Substitutions in a minibinder against a BrnT family toxin

The target was a BrnT family toxin from Candidatus Aminicenantes bacterium.

Target sequence: MKKVRFEWNKRKDLANFRNHGVAFDEAKTVFYDENAIEFYDEDHSLKEVRFLMIGLSSKLRILLVSYTVMEGKDEDIIRIISCRKATKNEQKIYFERLI

Starting binder sequence: NNKFEFGEDFTEEEFSEQLEEIKREYEKQKEELRKEIREVERKLERKDISEEERKELEEKLEELRVKLFFVRRKETKEGRELQEAYLEAQKQ

A model of the two together, with the target as the first chain:
Amino acid sequence: MKKVRFEWNKRKDLANFRNHGVAFDEAKTVFYDENAIEFYDEDHSLKEVRFLMIGLSSKLRILLVSYTVMEGKDEDIIRIISCRKATKNEQKIYFERLI
Amino acid sequence: NNKFEFGEDFTEEEFSEQLEEIKREYEKQKEELRKEIREVERKLERKDISEEERKELEEKLEELRVKLFFVRRKETKEGRELQEAYLEAQKQ
């Protein structure tokens, strides 16, 4: 399989932590959750396809993560754009899919 | 281009059988990755590894976890494509 990695803008990471209390290092761990749910983000997909993920982080809280996926010849990259704690309704979606 | 082929009277049983085949194929790939992840996690629990070894193992672990994510994503995509084909066949 190709090489894979995460990337993000450091300024956005710092701003996201300041504004939402979630660091991108935590947000990436949502991708390790096999029960996480991916959605296509129609509202923000202009030139690149954007996705949203609801999942459990390493700090045991449910997050909503906004990201893109860049597939290349030599590597695939997940770029984290923003993240926040899931709302009560989003958490309900996550837990209802676990049954 | 639907990669799944059904007869004119695509049944719920045919859908279920093909879905199970998709799950079986991807489960093999996922379990191989989970085994590798567990092996790396076991090595990371050792107290005698150097800082350089720890960094290498952590990079490997992240790579394996991201690969598992892409396998899960592909499985979901194929399952959705199969369901769409099933629903389209029912319109006939």
């Amino acid at each position: 399989m190709k090489k894979v990695r995460f990337e993000w803008n450091k300024r956005k990471d710092l701003a996201n932590f300041r504004n939402h209390g979630v660091a991108f290092d935590e947000a990436k761990t949502v991708f390790y959750d096999e029960n996480a749910i991916e959605f296509y983000d129609e509202d923000h997909s202009l030139k690149e396809v954007r996705f949203l993920m609801i999942g459990l982080s390493s700090k045991l809280r449910i997050l909503l993560v906004s990201y893109t996926v860049m597939e290349g010849k030599d590597e695939d990259i997940i770029r984290i754009i923003s993240c926040r704690k899931a709302t009560k309704n989003e958490q309900k979606i996550y837990f209802e899919r676990l049954i | 281009n639907n990669k799944f082929e059904f007869g004119e009277d695509f049944t719920e049983e045919e859908f279920s059988e093909q879905l199970e085949e998709i799950k079986r194929e991807y489960e093999k790939q996922k379990e191989e990755l989970r085994k590798e992840i567990r092996e790396v996690e076991r090595k990371l629990e050792r107290k005698d590894i150097s800082e350089e070894e720890r960094k290498e193992l952590e990079e490997k672990l992240e790579e394996l976890r991201v690969k598992l994510f892409f396998v899960r994503r592909k499985e979901t995509k194929e399952g959705r494509e199969l369901q769409e084909a099933y629903l389209e066949a029912q319109k006939q």

All structures and binding outcomes described here were computed predictions, not measurements.

The first variant carried Arg34Tyr, Glu63Leu, Leu68Ile and Arg73Pro. Predicted affinity fell sharply relative to the parent, the starting design, and no reliable pose emerged. In the parent, binder Arg34 had formed a salt bridge with target Glu34, while binder Arg73 had paired with target Glu38 and rested against Phe51 and Val69. Losing both charge pairs and placing a proline in the binder's second helix were plausible causes.

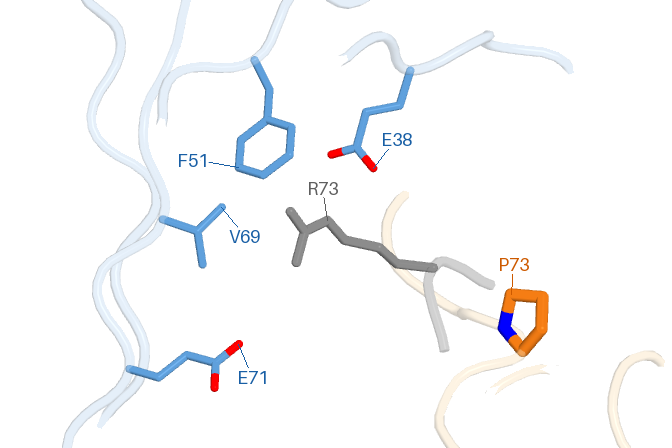
Arg73Pro, laid onto the parent's pose near target Glu38, Phe51 and Val69, with the old side chain gray, the new one orange and target residues blue. Dashes in these pictures mark polar contacts in a single prediction; the description keeps to bonds found in a majority of the models.

Glu62Trp, Glu63Ala, Val66Ala and Arg73Gln came next, giving what was expected to be a much weaker binder. Its position on the target was uncertain. Binder Glu62 had formed a salt bridge with target Lys28, and binder Val66 had covered target Val4 and Phe6. Alanine offers less hydrophobic surface than valine, and the neutral replacements at 62 and 73 could not keep the salt bridges. Any of these may have contributed.

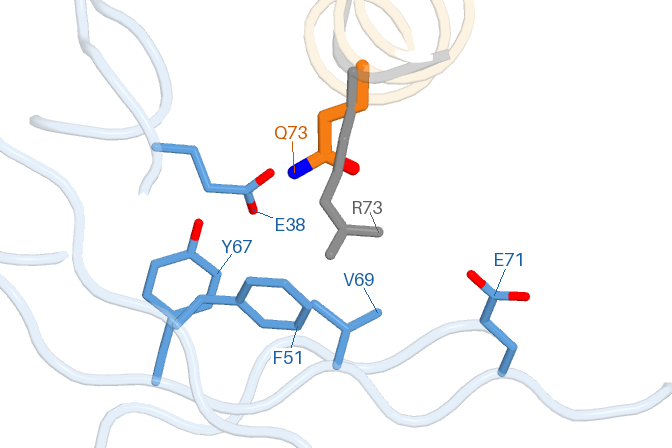
Arg73Gln, laid onto the parent's pose near target Glu38, Phe51 and Val69.

With Arg65Gln and Leu68Val, predicted affinity decreased greatly, and the complex could not be modelled with confidence. Binder Arg65 had lain against target Tyr32, and binder Leu68 against target Glu34. Both replacements were shorter and may have reached these partners less well, though such modest contacts did not readily explain so large a loss.

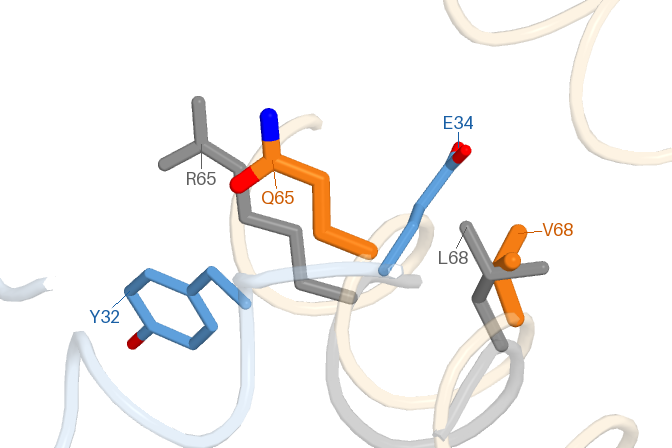
Arg65Gln and Leu68Val beside target Tyr32 and Glu34.

The following variant combined Glu36Gln, Glu52Lys, Arg65Gln and Val66Leu. Its predicted affinity was far below the parent's, with no dependable pose. Binder positions 36 and 52 had made no consistent contact with the target, whereas Val66 had met target Val4 and Phe6. Arg65Gln was shared with the previous variant, suggesting that arginine against target Tyr32 mattered, but it was never tested alone.

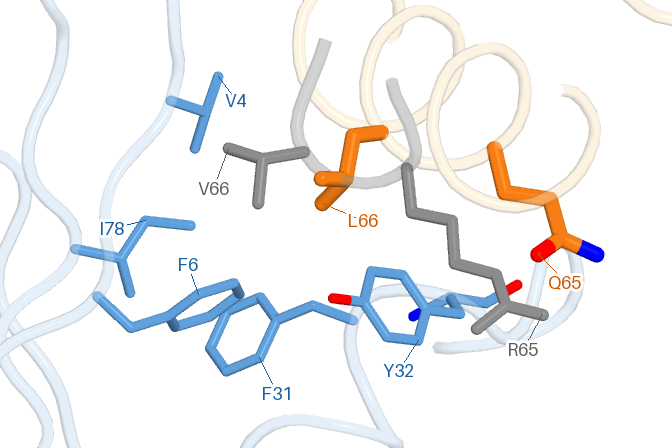
Val66Leu and Arg65Gln near target Val4, Phe6 and Tyr32.

Val66Leu paired with Phe70Leu produced a large fall in predicted affinity. Binder Leu66 kept the contacts with target Val4 and Phe6 and also reached Tyr32. Binder Phe70, however, had spanned target Val4, Val69, Asp76 and Ile78, and leucine there retained only Val4. The broad aromatic ring probably filled this largely hydrophobic patch in a way the smaller side chain could not.

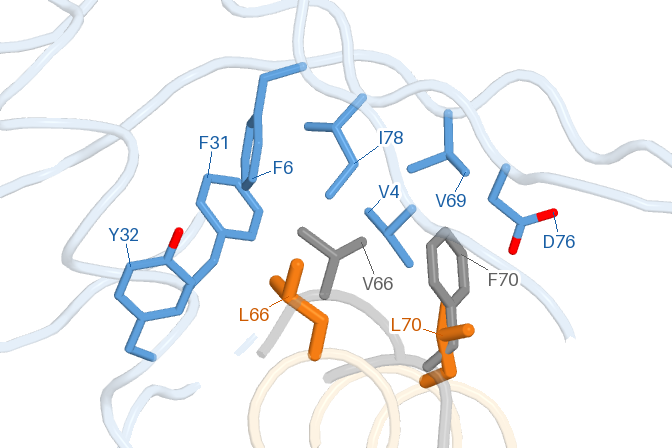
Phe70Leu and Val66Leu with target Val4, Phe6, Tyr32, Val69, Asp76 and Ile78.

A variant bearing Phe69Tyr, Phe70Tyr, Arg72Leu and Arg73Lys was expected to be a far weaker binder. It had no well-defined pose. Binder Phe69 had sat among target Phe31, Met53 and Ile78, so tyrosines here and at 70 may have pushed polar hydroxyls into greasy surroundings. Leucine also lacked the side-chain donors of binder Arg72, which had hydrogen-bonded to the backbone of target Asp33.

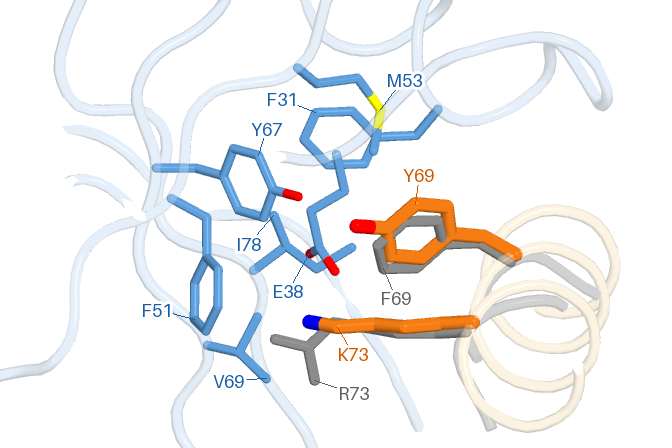
Phe69Tyr and Arg73Lys, laid onto the parent's pose near target Phe31, Glu38, Phe51 and Met53.

Arg34Leu, Leu68Gln, Phe69Met and Arg72Gly were then introduced together. Predicted affinity dropped steeply, and the binder could not be placed reliably. The parent's residues at 34, 68 and 72 had all touched target Glu34, so that area was altered from several sides while position 69 lost its ring. Glycine also tends to destabilize helices, which may have added to the cost.

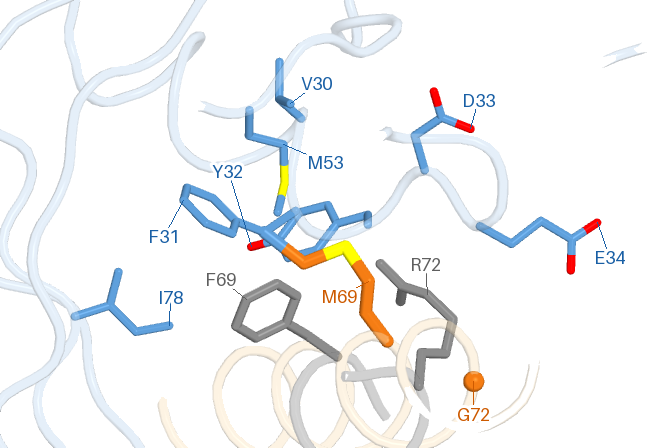
Phe69Met and Arg72Gly near target Phe31, Asp33, Glu34, Met53 and Ile78.

The next variant contained Phe6Lys, Val66Leu, Leu68Val and Arg73His. Predicted affinity rose, and this variant became the parent. Binder His73 replaced the salt bridge to target Glu38 with a hydrogen bond while staying against Phe51 and Val69, a plausible fit for a compact ring that is also polar. Binder Leu66 added target Tyr32, Val68 only grazed target Glu34, and binder position 6 had no lasting contact before or after.

The pose also shifted. Binder Phe69 gained target Tyr67, binder Phe70 left target Val69, and binder Glu62 traded target Phe6 and Lys28 for Tyr32. Binder Glu41 came near the similarly charged target Glu34. No single substitution could be credited, and both Val66Leu and Leu68Val had appeared in poorer variants, so their effects probably depended on the accompanying changes.

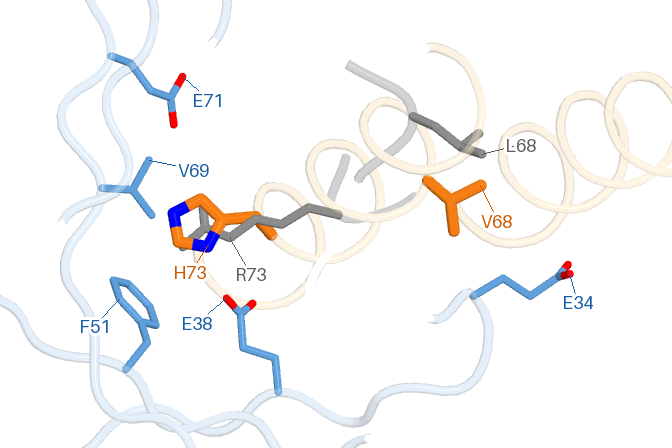
Arg73His and Leu68Val with target Glu34, Glu38, Phe51 and Val69.

Glu62Ala, Glu63Gln, Phe69Ala and Lys77Arg on the new parent led to a large decrease in predicted affinity. Binder Phe69 had engaged target Phe31, Met53, Tyr67 and Ile78, but alanine merely brushed Phe31 and Glu38. Neighboring Phe70 slid from target Val4 and Ile78 toward Val69 and Glu71. Binder Arg77 kept the salt bridge with target Glu71 but lost Phe51, and Ala62 scarcely reached target Tyr32. Emptying the hydrophobic site at 69 was the likeliest cause, and a new hydrogen bond from binder Gln63 to the backbone of target Val4 evidently did not compensate.

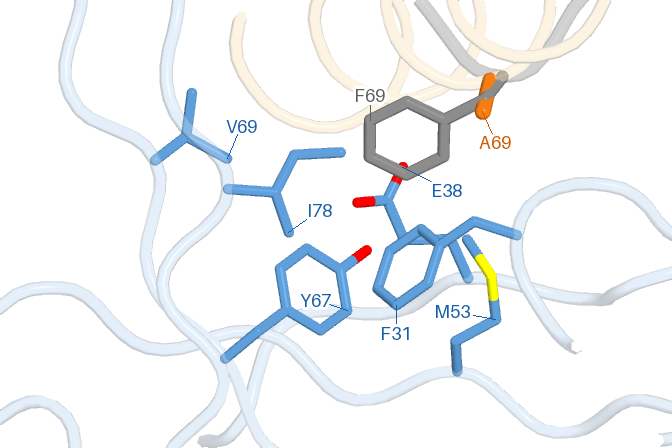
Phe69Ala facing target Phe31, Met53, Tyr67 and Ile78.

Glu45Ala and Arg80His followed. Predicted affinity increased, and both were carried forward in the new parent. Binder His80 stayed against target Tyr40 and made a hydrogen bond to Glu42 where arginine had made a salt bridge. Binder Thr76 gained contact with target Tyr40, and Leu66 with target Met1. As at 73, histidine seemed to suit a site with an aromatic ring beside a carboxylate. Binder position 45 stayed clear of the target, though alanine might have helped by stabilizing the first helix.

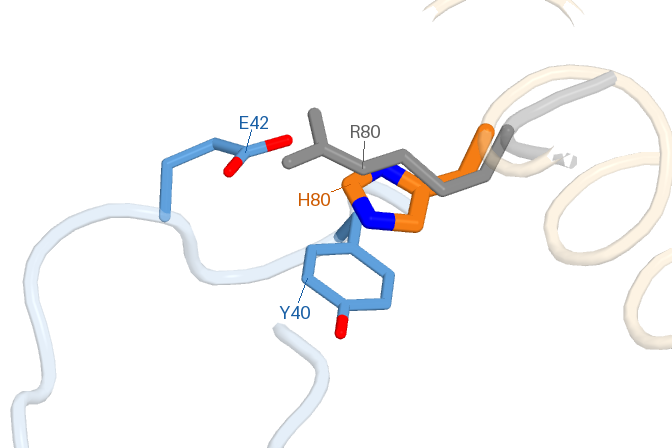
Arg80His beside target Tyr40 and Glu42.

Arg34Lys, Glu62Leu, His73Phe and His80Phe together were expected to make a weaker binder. Phenylalanine at 73 still met target Phe51 and Val69, and at 80 it still met Tyr40, but the hydrogen bonds to target Glu38 and Glu42 disappeared. Binder Thr76 also lost its hydrogen bond to Glu38. Contacts at binder positions 34 and 62 changed little, suggesting that the histidines' polar atoms mattered as well as their rings.

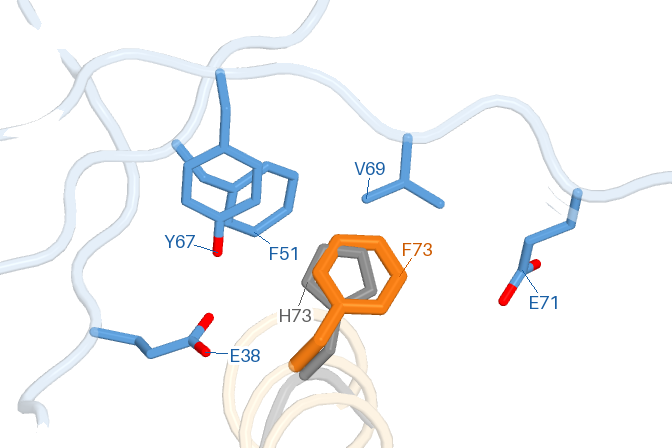
His73Phe with target Glu38, Phe51 and Val69.

For the variant with Leu66Lys and Lys67Tyr, predicted affinity fell a long way. Binder Lys66 still touched target Val4 and Tyr32 and hydrogen-bonded to the Val4 backbone, but it gave up Met1. Binder Tyr67 also lost target Met1, and Phe70 came away from both Met1 and Val4. A charge in this nonpolar patch, along with looser packing on the target's N-terminus, probably outweighed new contacts elsewhere, such as a hydrogen bond from binder Glu62 to target Tyr32.

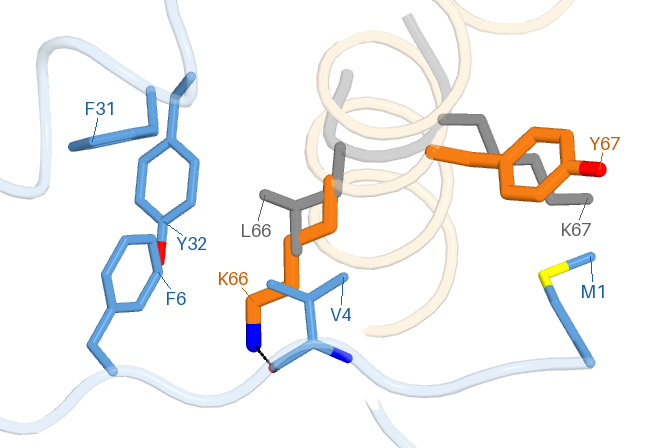
Leu66Lys and Lys67Tyr near target Met1, Val4 and Tyr32.

Another variant carried Ile37Lys, Glu62Trp, Val68His and Arg72Tyr, and its predicted affinity was much lower than the parent's. Binder Arg72 had by now been hydrogen-bonding to the backbone of target Ala36. Tyrosine bonded to the Glu38 backbone instead and lay against target Ile37 and Glu38, while binder Phe70 lost target Met1. Yet Trp62 kept target Tyr32, His68 kept target Glu34, and binder Lys37 gained a salt bridge with that glutamate. The contacts did not account for the size of the decrease.

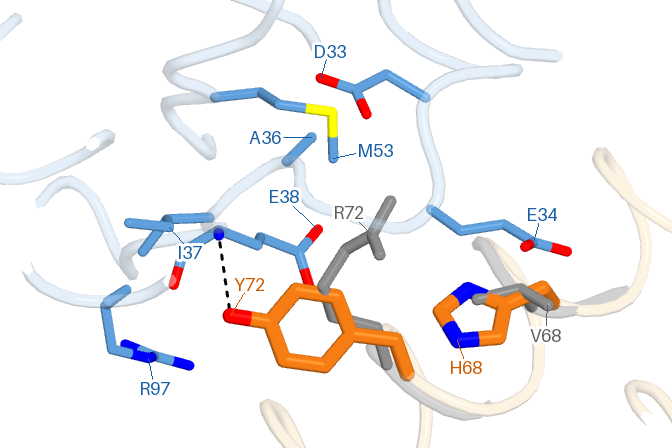
Arg72Tyr and Val68His near target Glu34, Ala36, Ile37 and Glu38.

Lys67Ala with Phe69Met was expected to be a much weaker binder. Binder Met69 retained target Phe31, Met53 and Ile78 but no longer reached Tyr67 or Val69. Binder Ala67 hardly touched target Met1, and Leu66 and Phe70 lost it altogether. Hydrophobicity alone seemed insufficient at 69, although the weakened contact with Met1 could also have been responsible.

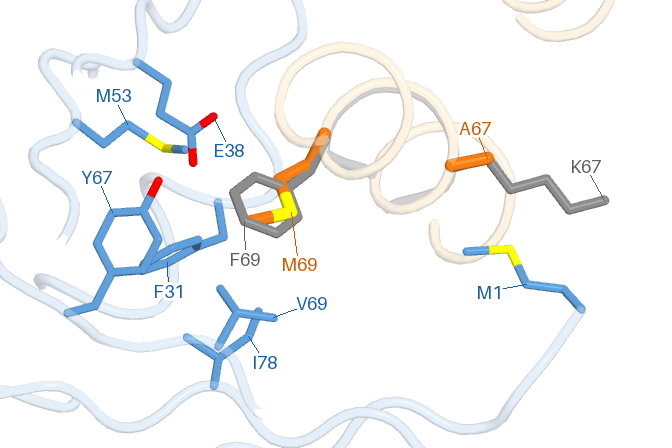
Phe69Met and Lys67Ala with target Met1, Phe31, Met53, Tyr67, Val69 and Ile78.

When Ile37Leu, Glu62Lys, Arg72Phe and His80Phe were combined, predicted affinity decreased sharply. Binder Phe72 could not keep the hydrogen bond to the backbone of target Ala36 and only skimmed that loop. Binder Phe80 again kept target Tyr40 without bonding to Glu42. Lys62 remained on target Tyr32, but Leu37 drew back from target Glu34, and binder Glu63 and Leu66 lost target Met1. Nonpolar rings appeared to be poor partners for the exposed oxygen atoms at 72 and 80.

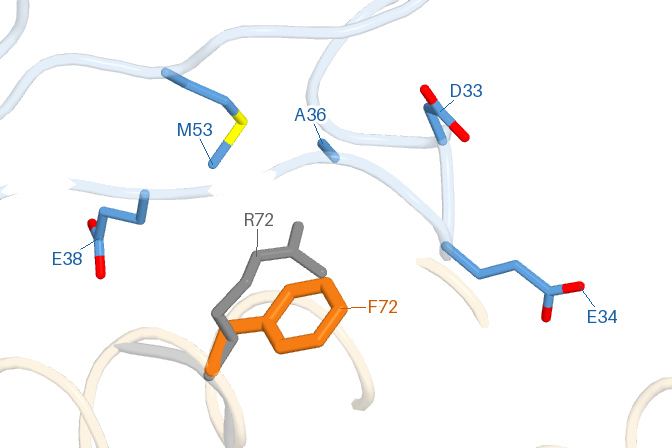
Arg72Phe near target Glu34, Ala36 and Glu38.

Glu41Ala, Arg72Asn, Thr76Pro and Lys77Asn gave a steep fall in predicted affinity. No trustworthy pose was found. Binder Thr76 had hydrogen-bonded to target Glu38 and contacted Phe39, Tyr40 and Phe51, while binder Lys77 had rested on Phe51 and paired with target Glu71. Proline probably distorted the helix, and the short, neutral asparagines were unlikely to replace arginine and lysine. Any benefit from removing the repulsion between binder Glu41 and target Glu34 was hidden.

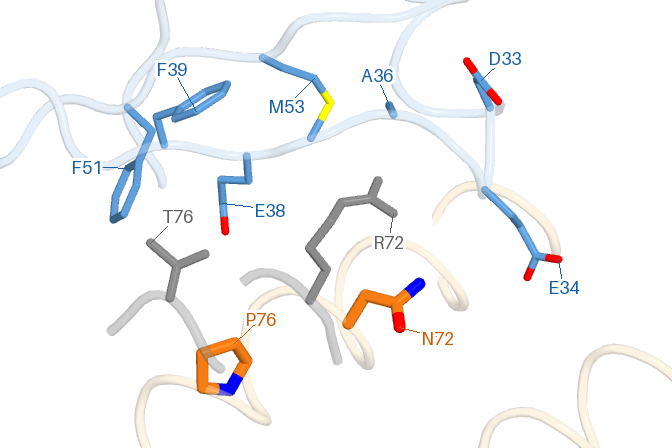
Arg72Asn and Thr76Pro near target Ala36, Glu38, Phe39 and Phe51.

The best design overall carried Phe6Lys, Glu45Ala, Val66Leu, Leu68Val, Arg73His and Arg80His. It had a confidently modelled interface and was expected to be a much stronger binder than the starting design.

Final binder sequence: NNKFEKGEDFTEEEFSEQLEEIKREYEKQKEELRKEIREVERKLARKDISEEERKELEEKLEELRLKVFFVRHKETKEGHELQEAYLEAQKQ

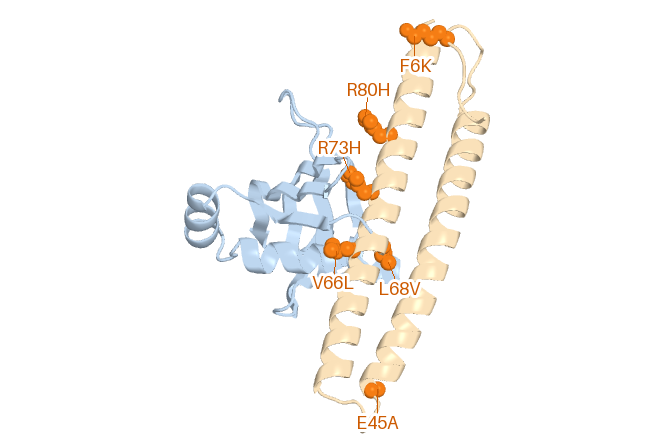
The final complex, with the target pale blue, the binder pale orange and side chains that differ from the start as orange spheres.

Because every variant changed several residues, preferences at individual positions remained inferences. The predictions favored an interface carried by the binder's second helix, with a hydrophobic center. Phenylalanine was preferred at 69, against target Phe31, Met53, Tyr67, Val69 and Ile78, and at 70, against target Met1, Val4, Asp76 and Ile78. Beside them, the best design used Leu66 and Lys67 to cover the target's N-terminus and Arg65 to lie against target Tyr32.

Further along the helix, the predictions favored side chains that could both pack and form polar bonds: arginine at 72 for the target backbone at Ala36, histidine at 73 and threonine at 76 for target Glu38 and Phe51, lysine at 77 for target Glu71, and histidine at 80 for target Tyr40 and Glu42. Binder Glu41 and Glu84 remained near like charges on the target, and whether relieving them would help was unresolved. The predictions argued against smaller or more polar residues at 69 and 70, a charge at 66, replacing Arg72, purely nonpolar rings at 73 and 80, and proline or glycine within the binding helix.